A glutamate sits in the middle of this binding site, on a helix flanked by hydrophobic side chains and close to a strand with an accessible backbone. It belongs to the target, a DUF4878 domain-containing protein from the Bacteroidota/Chlorobiota group. The binder is a 119-residue nanobody. All structures here are modelled, and every effect on binding is a prediction rather than a measurement.

Target sequence: MKYMFLLLLLIAGCELIRIGPNSSGVIILSRETSIGSVYLFKAELDSNNSHAAVQILAKSDGTKYLARERYEMQSEMERLGRILANRTISLYRTDTLQNDSHRIILEFDYLKTYIFTTKKIDNQWYIVDIQNDKQ

Starting nanobody: QVQLVESGGGLVQAGGTLKLSCAASGSTSSIVRMAWYRQAPGKQRELVASITRDGRTNYADSVKGRFTISKDNAENTLYLRMNSLKPEDTAVYYCKALSKRYPVKWNYWGQGTQVTVSS

The two are predicted to dock like this:
């Protein structure tokens, strides 16, 4: 029993909570929701953890990246992290595209908008497209 | 970062010709597509024409046969030659670049150049 508690705490230690902007409620940082996958991704970038950030990504056709492909994305995730890491999410909006696909629109520092397309793959949400909005 | 600067806009009579230019600078090697958009007063911004890195073009139906998109890779410059201009072509014309730095798409916009076609 004691070791089961320790093992569960270690496994569950990746779950994080954020309070959303403008009283939008509590956001659980996990791939169980589309907004949660995007907030988790931002949190991994904030921690300069590009390896973990890449694990939240999948291909637009709903297939997962190969390990080699994830390795090749490390430098761009580090670059994206440098752009976003000191910015606060000032607003978010979720647009449902289909049952298993959401567009998450984040505004950073009341200025810059990024659009994350998410897709549910094997009952977890992944980011399949990232783009900035207007400059 | 990519910076885009449009030029070549102005006032022209219907039936006339203009050539727009868009100079791209900065990290241009990852640009995979460039495009011209336009926005008339009271209307949404609309695609006019696009060109991929390998030269494939696409045009809005309203400009096919009258407008030609082209690029000069050595100069990092996008062009739009506009022939047989009509008053309904009056708009601010914007240059757009799509940069793909796998897995992120980066959209860059210029500040726009005014085209006014008088009847």
């Amino acid at each position: 029993m004691k070791y089961m508690f320790l093992l569960l705490l270690l496994i569950a230690g990746c779950e994080l909570i954020r309070i959303g902007p403008n009283s939008s409620g509590v956001i659980i940082l996990s791939r169980e929701t589309s907004i949660g996958s995007v907030y988790l991704f931002k949190a991994e970038l904030d921690s300069n953890n590009s390896h973990a950030a890449v694990q939240i990504l999948a291909k637009s056709d709903g297939t997962k990246y190969l390990a080699r492909e994830r390795y090749e994305m490390q430098s761009e995730m580090e670059r994206l992290g440098r752009i976003l890491a000191n910015r606060t999410i000032s607003l978010y909006r979720t647009d449902t595209l289909q049952n298993d696909s959401h567009r998450i629109i984040l505004e950073f520092d009341y200025l810059k908008t990024y659009i994350f397309t998410t897709k549910k793959i094997d009952n977890q949400w992944y980011i399949v497209d990232i783009q900035n909005d207007k400059q | 970062q990519v910076q885009l600067v449009e030029s070549g806009g102005g006032l022209v009579q219907a039936g006339g010709t203009l050539k727009l230019s868009c100079a791209a600078s900065g990290s241009t090697s990852s640009i995979v597509r460039m495009a011209w958009y336009r926005q008339a007063p009271g209307k949404q911004r609309e695609l006019v024409a696009s060109i991929t890195r390998d030269g494939r073009t696409n045009y809005a139906d309203s400009v096919k046969g009258r407008f030609t998109i082209s690029k000069d890779n050595a100069e990092n410059t996008l062009y739009l030659r506009m022939n047989s201009l009509k008053p309904e072509d009056t708009a601010v014309y914007y240059c757009k670049a799509l940069s793909k730095r796998y897995p992120v798409k980066w959209n860059y916009w210029g500040q726009g150049t005014q085209v006014t076609v008088s009847s």

Numbering is sequential along each chain, not by an antibody scheme, which makes that glutamate E76. The nanobody lays its CDR3 loop between the E76 helix and the target strand carrying D129 and I130. Substitutions are always in the nanobody, and the starting design is the first running best.

## Candidate 1: S30L, Y102G, P103V

S30, in CDR1, has no stable contact. Y102 rests against target Y65 and M73, and P103 against M73, E76 and M77. Together, the substitutions are predicted to be roughly neutral.

V103 reaches target L57, Y65, V128 and I130 and pairs its backbone with I130, while L30 and G102 hold nothing. Losing the tyrosine may cancel a gain from valine.

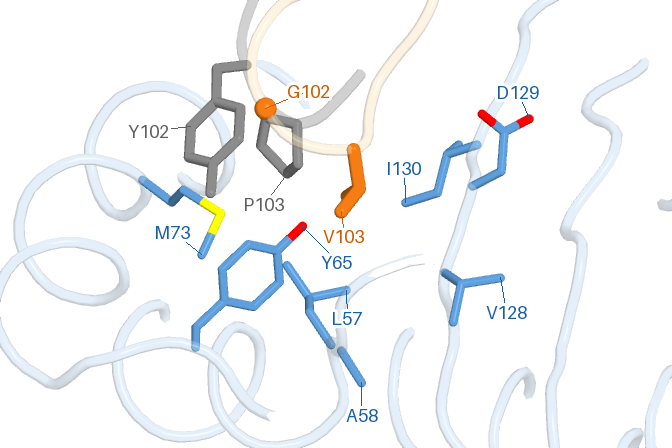
P103V and Y102G near target Y65, M73 and I130, with old side chains gray, new ones orange and target residues blue. Throughout, dashed lines are the polar contacts of just the one model drawn; a bond that most other predictions lack is treated as absent in the text.

## Candidate 2: P103R

Arginine replaces the proline lying against target M73, E76 and M77. In this variant, the predicted interaction is greatly weakened. No reliable binding arrangement emerges, perhaps because a long, charged chain suits the methionine surface poorly.

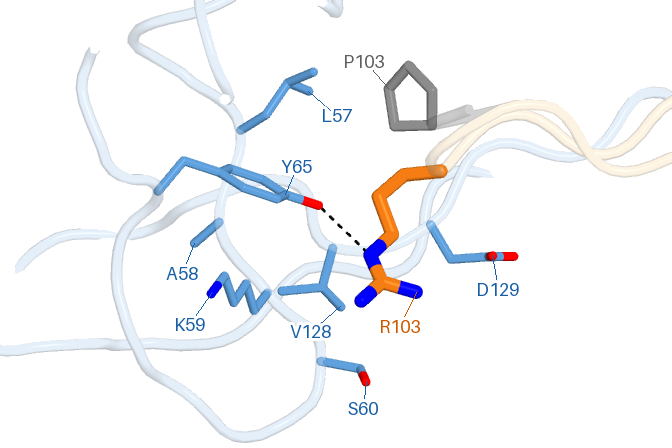
P103R near target L57, Y65 and V128.

## Candidate 3: R101F, Y102F, Y108H

R101 forms a salt bridge with target E76 but sits near positive R79. Y102 contacts target Y65 and M73, and Y108 grazes R79. Predicted verdict: neutral.

F101 still touches E76, F102 adds target E69, and H108 loses contact. The R101 salt bridge seems dispensable, possibly because repulsion from R79 offsets it.

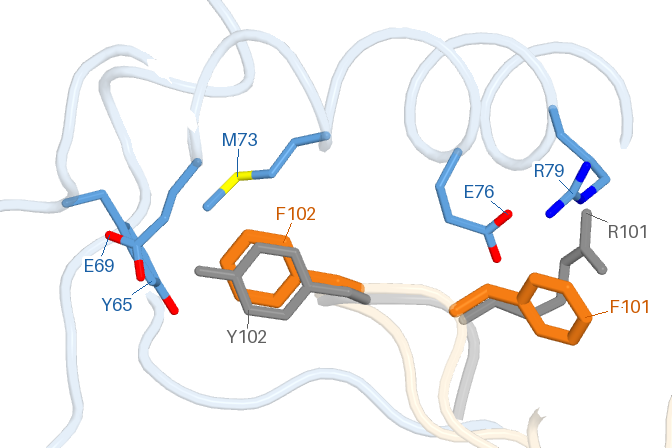
Y102F and R101F near target Y65, M73 and E76.

## Candidate 4: Y108N

Y108, which only brushes target R79, becomes asparagine. The prediction is a far worse binder. The nanobody finds no convincing placement, which so light a contact does not explain.

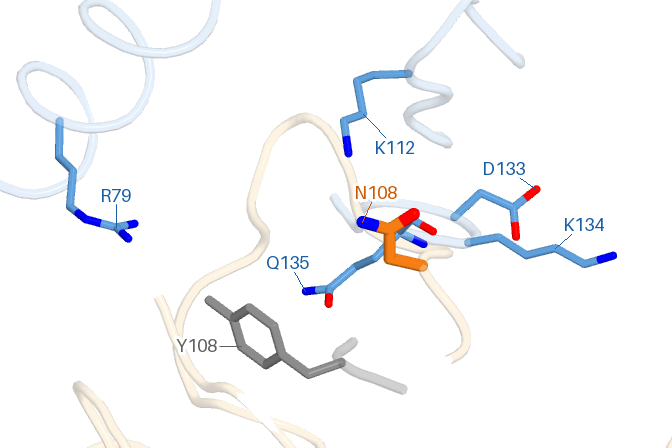
Y108N laid onto the earlier design's pose, near target R79 and Q135.

## Candidate 5: P103V, W106F

P103 lies on the target helix. W106 hydrogen-bonds to target E76 and contacts L80, I83, Y114 and N132. The modelled interaction is strengthened, and this pair becomes the running best.

V103 again joins the L57 patch and pairs with the I130 backbone. F106 nestles among target L80, Y114, Q131 and N132, while nanobody Y102 gains a hydrogen bond to target E72. Valine has the backbone NH that proline lacks, which plausibly helps, though neither substitution is tested alone.

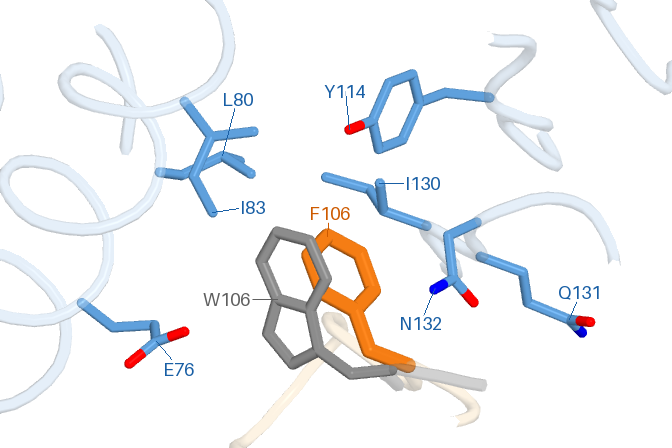
W106F near target L80, Y114 and N132.

## Candidate 6: Y102M, K105R, N107K

Y102 touches target E72 and M73, K105 bridges to D129 and pairs with the I130 backbone, and N107 bonds through its backbone to N132. Predicted verdict: a gain, so all three join the running best.

M102 keeps M73 but loses the E72 bond. R105 and K107 preserve their predecessors' bonds, and R105 adds contact with target Q131. Arginine's broader tip may help, but the credit cannot be divided.

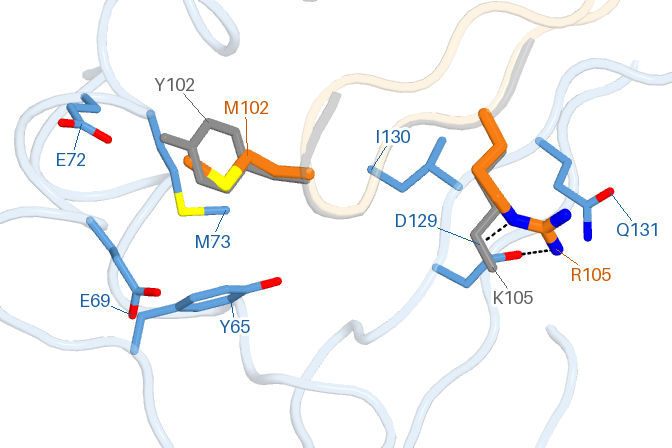
K105R and Y102M near target M73, D129 and Q131.

## Candidate 7: R105E, F106L

R105 pairs with target D129, and F106 occupies a pocket formed by target L80, Y114, I130, Q131 and N132. This candidate is expected to be a worse binder.

E105 puts negative charge beside D129, and L106 retains only Y114 and N132. Repulsion, looser packing or both could be responsible.

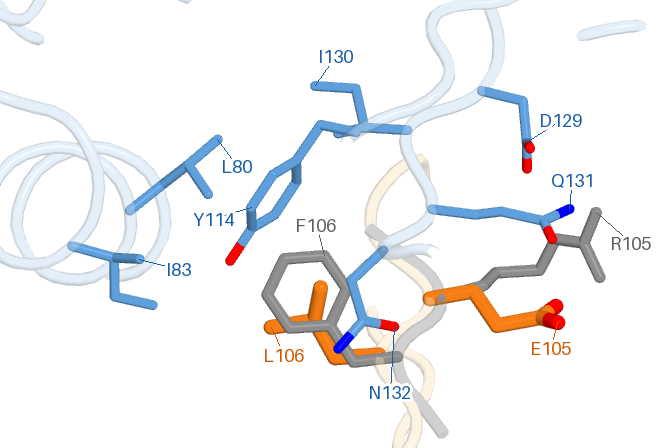
F106L and R105E near target Y114, D129 and N132.

## Candidate 8: V103K, R105N

V103 sits in the target's hydrophobic L57 patch, and R105 holds the D129 salt bridge. With both replaced, the computed interaction is much weaker. No dependable complex forms. Pushing lysine into a greasy patch while removing a charge pair is a likely cause.

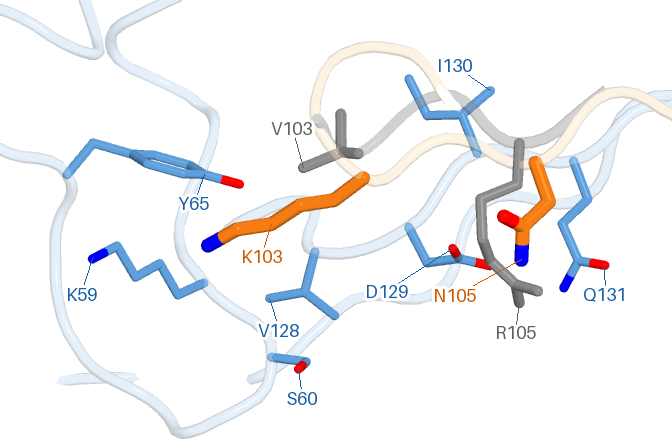
V103K and R105N laid onto the earlier design's pose, near target Y65, V128 and D129.

## Candidate 9: V103I, V104E, R105K

V103 and R105 both pair with the backbone of target I130, and V104 leans on that residue. Predicted verdict: a large loss.

The nanobody shifts and both backbone pairings vanish. E104 bridges to target R79 while sitting near negative E76, and F106 leaves target Y114. The new acid may draw the loop toward the helix, though the other substitutions could contribute.

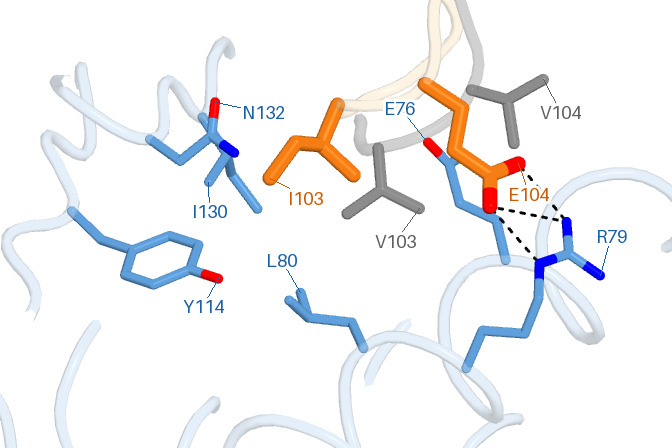
V103I and V104E near target E76, R79 and I130, with the old binder laid onto the new pose.

## Candidate 10: F106T

Threonine replaces the ring lodged against target L80 and Y114. The result is predicted to be a far worse binder. T106 hydrogen-bonds to target N132 and touches K134, but seems too small and polar to fill the pocket.

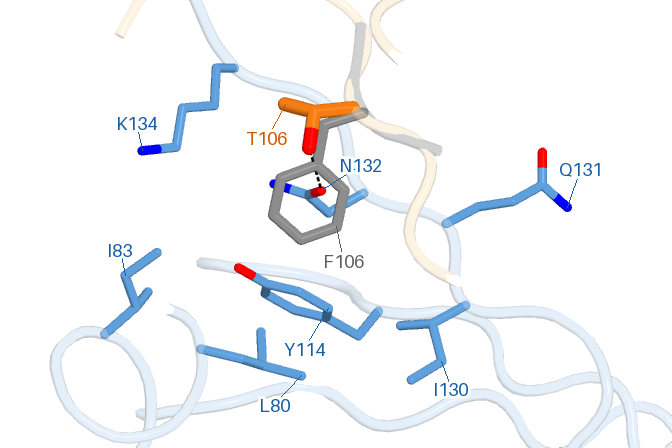
F106T near target L80, Y114 and N132.

## Candidate 11: R101N, R105S, F106L

R101 and R105 form salt bridges with target E76 and D129 respectively, while F106 fills its pocket. In this variant, the modelled interaction is weakened.

N101 hydrogen-bonds to E76, S105 keeps only its backbone pairing, and L106 again reaches just target Y114 and N132. Lost charge pairs and thinner packing may both count.

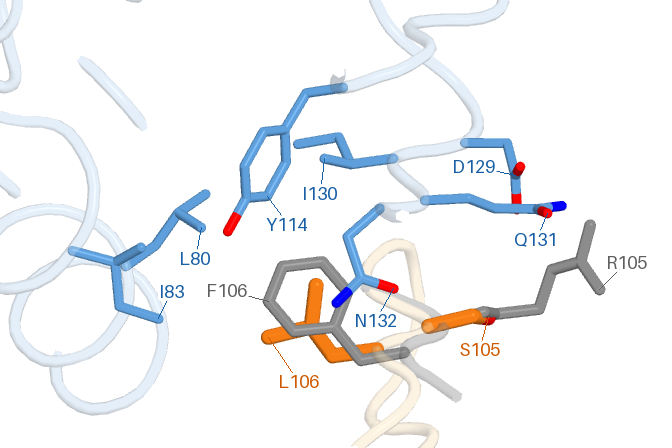
F106L and R105S near target Y114, D129 and I130.

## Candidate 12: F106Y

This substitution adds a hydroxyl to the ring beside target L80 and Y114. Predicted verdict: a heavy loss. Y106 hydrogen-bonds to target E76 and gives up the pocket contacts, suggesting that the ring cannot stay seated while satisfying its hydroxyl.

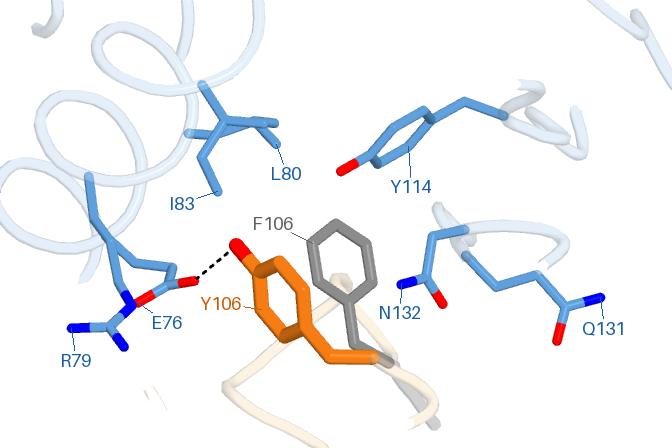
F106Y near target E76, L80 and Y114.

## Candidate 13: F106I, K107N

F106 spans the pocket, and the K107 backbone bonds to target N132. Changing both is expected to give a far worse binder.

N107 keeps that bond, but I106 touches only N132. The missing ring is the likelier cause, although this pair does not isolate it.

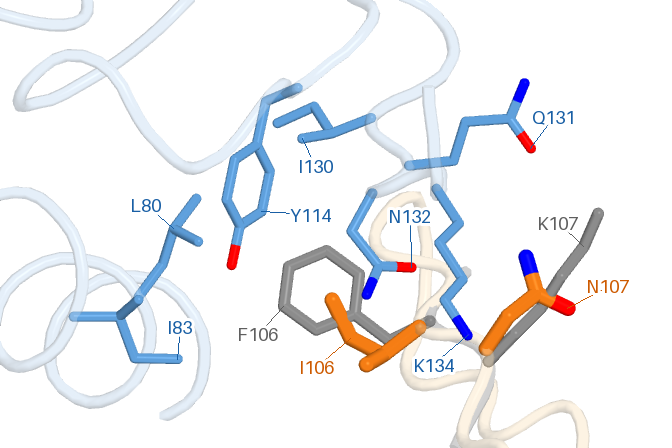
F106I and K107N near target L80, Y114 and N132.

## Candidate 14: R101D

Aspartate reverses the charge of R101, which bridges to target E76 near R79. The predicted interaction is roughly preserved, and the running best stands.

D101 bridges to R79 and now faces like charge at E76. With opposite charges side by side on the target, either sign apparently meets both attraction and repulsion.

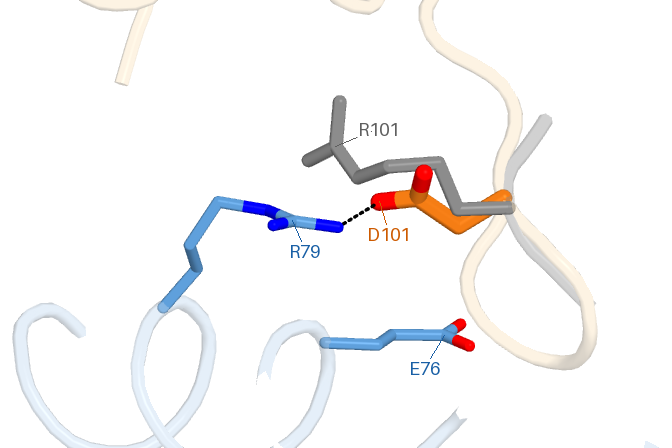
R101D near target E76 and R79.

## Candidate 15: F106V

Valine replaces the phenylalanine that reaches target L80, Y114 and I130. Predicted verdict: a large loss. V106 merely skims target N132, so hydrophobicity without reach appears insufficient.

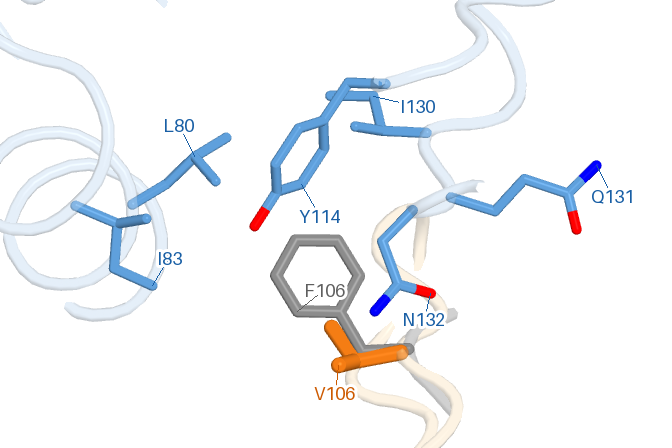
F106V near target L80, Y114 and N132.

## Candidate 16: M102I

M102, resting against target M73, becomes isoleucine. The prediction is a worse binder.

I102 adds contacts with target Y65, E72 and E76, but nanobody V103 loses L57 and Y65, and R101 loses its salt bridge. Branching close to the backbone may reposition the loop at its neighbours' expense.

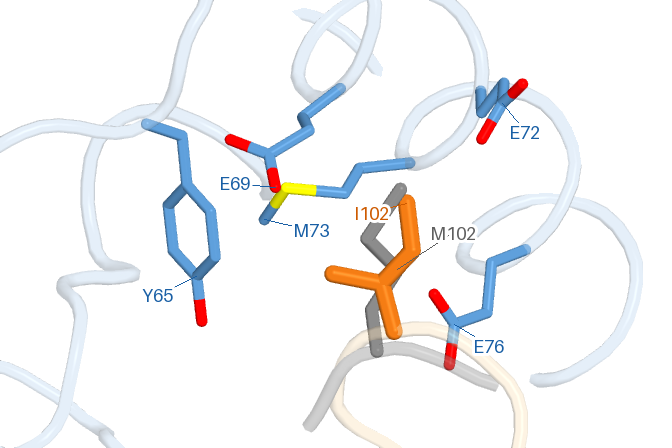
M102I near target Y65, E72 and M73.

## Candidate 17: R105K, F106W, K107N

R105 at target D129, F106 in the pocket and K107 at target N132 all revert to their starting identities. The computed interaction is greatly weakened.

K105 keeps the salt bridge, N107 bonds to N132, and W106 contacts target L80, I83 and Y114 while bonding to E76. Nanobody V103 loses target Y65, but the contacts do not readily explain so large a drop.

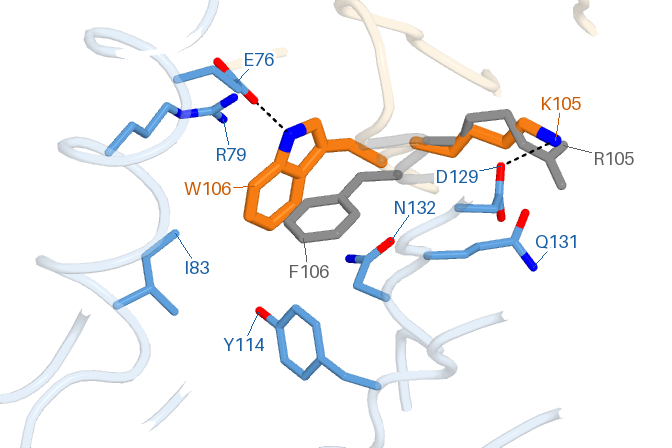
F106W and R105K near target E76, Y114 and D129.

## Candidate 18: S99R

S99, in CDR3, has no lasting contact with the target and becomes arginine. Predicted verdict: a gain, and a new running best.

R99 forms a salt bridge with target E76 and lies against R79 despite their like charges. Nanobody R101 gains a hydrogen bond to the target's E72 backbone. The longer side chain probably helps by bringing an idle position within reach of E76.

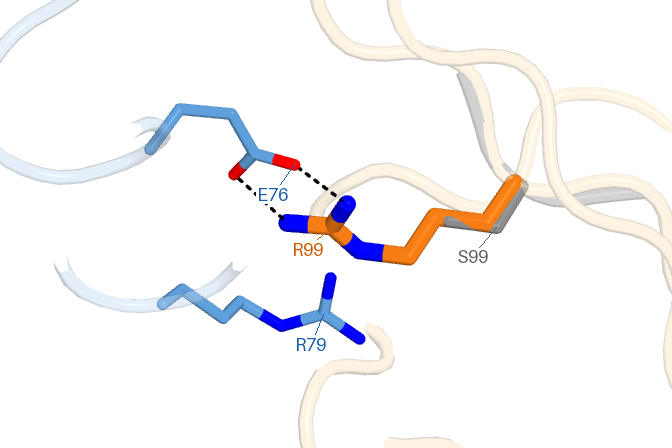
S99R near target E76 and R79.

## What this target wants

The overall best is candidate 18, carrying S99R, Y102M, P103V, K105R, W106F and N107K. It is predicted to bind far better than the start.

Final sequence: QVQLVESGGGLVQAGGTLKLSCAASGSTSSIVRMAWYRQAPGKQRELVASITRDGRTNYADSVKGRFTISKDNAENTLYLRMNSLKPEDTAVYYCKALRKRMVVRFKYWGQGTQVTVSS

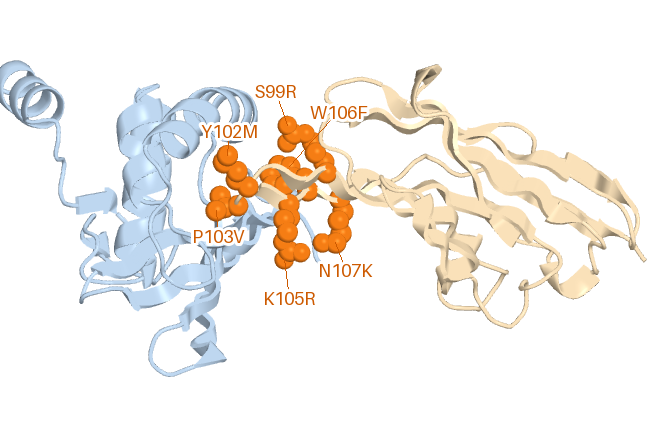
The whole final complex, with the target pale blue, the nanobody pale orange and side chains that differ from the start as orange spheres.

The predictions favor a CDR3 that pairs its backbone with target I130 through positions 103 and 105 and sets down two hydrophobic anchors. Valine at 103 covers target L57, Y65 and V128, while phenylalanine at 106 fills the pocket by L80 and Y114. Around them, the preferred design has arginines at 99 and 105, facing target E76 and D129, and flexible methionine at 102 against M73. Position 101 tolerates either charge.

The predictions argue against positive charge at 103, smaller or hydroxyl-bearing side chains at 106, isoleucine at 102 and asparagine at 108. Acids at 104 and 105 also look unfavorable, though they appear only alongside other substitutions. Extra hydrogen bonds do not seem to compensate for unseating either hydrophobic anchor.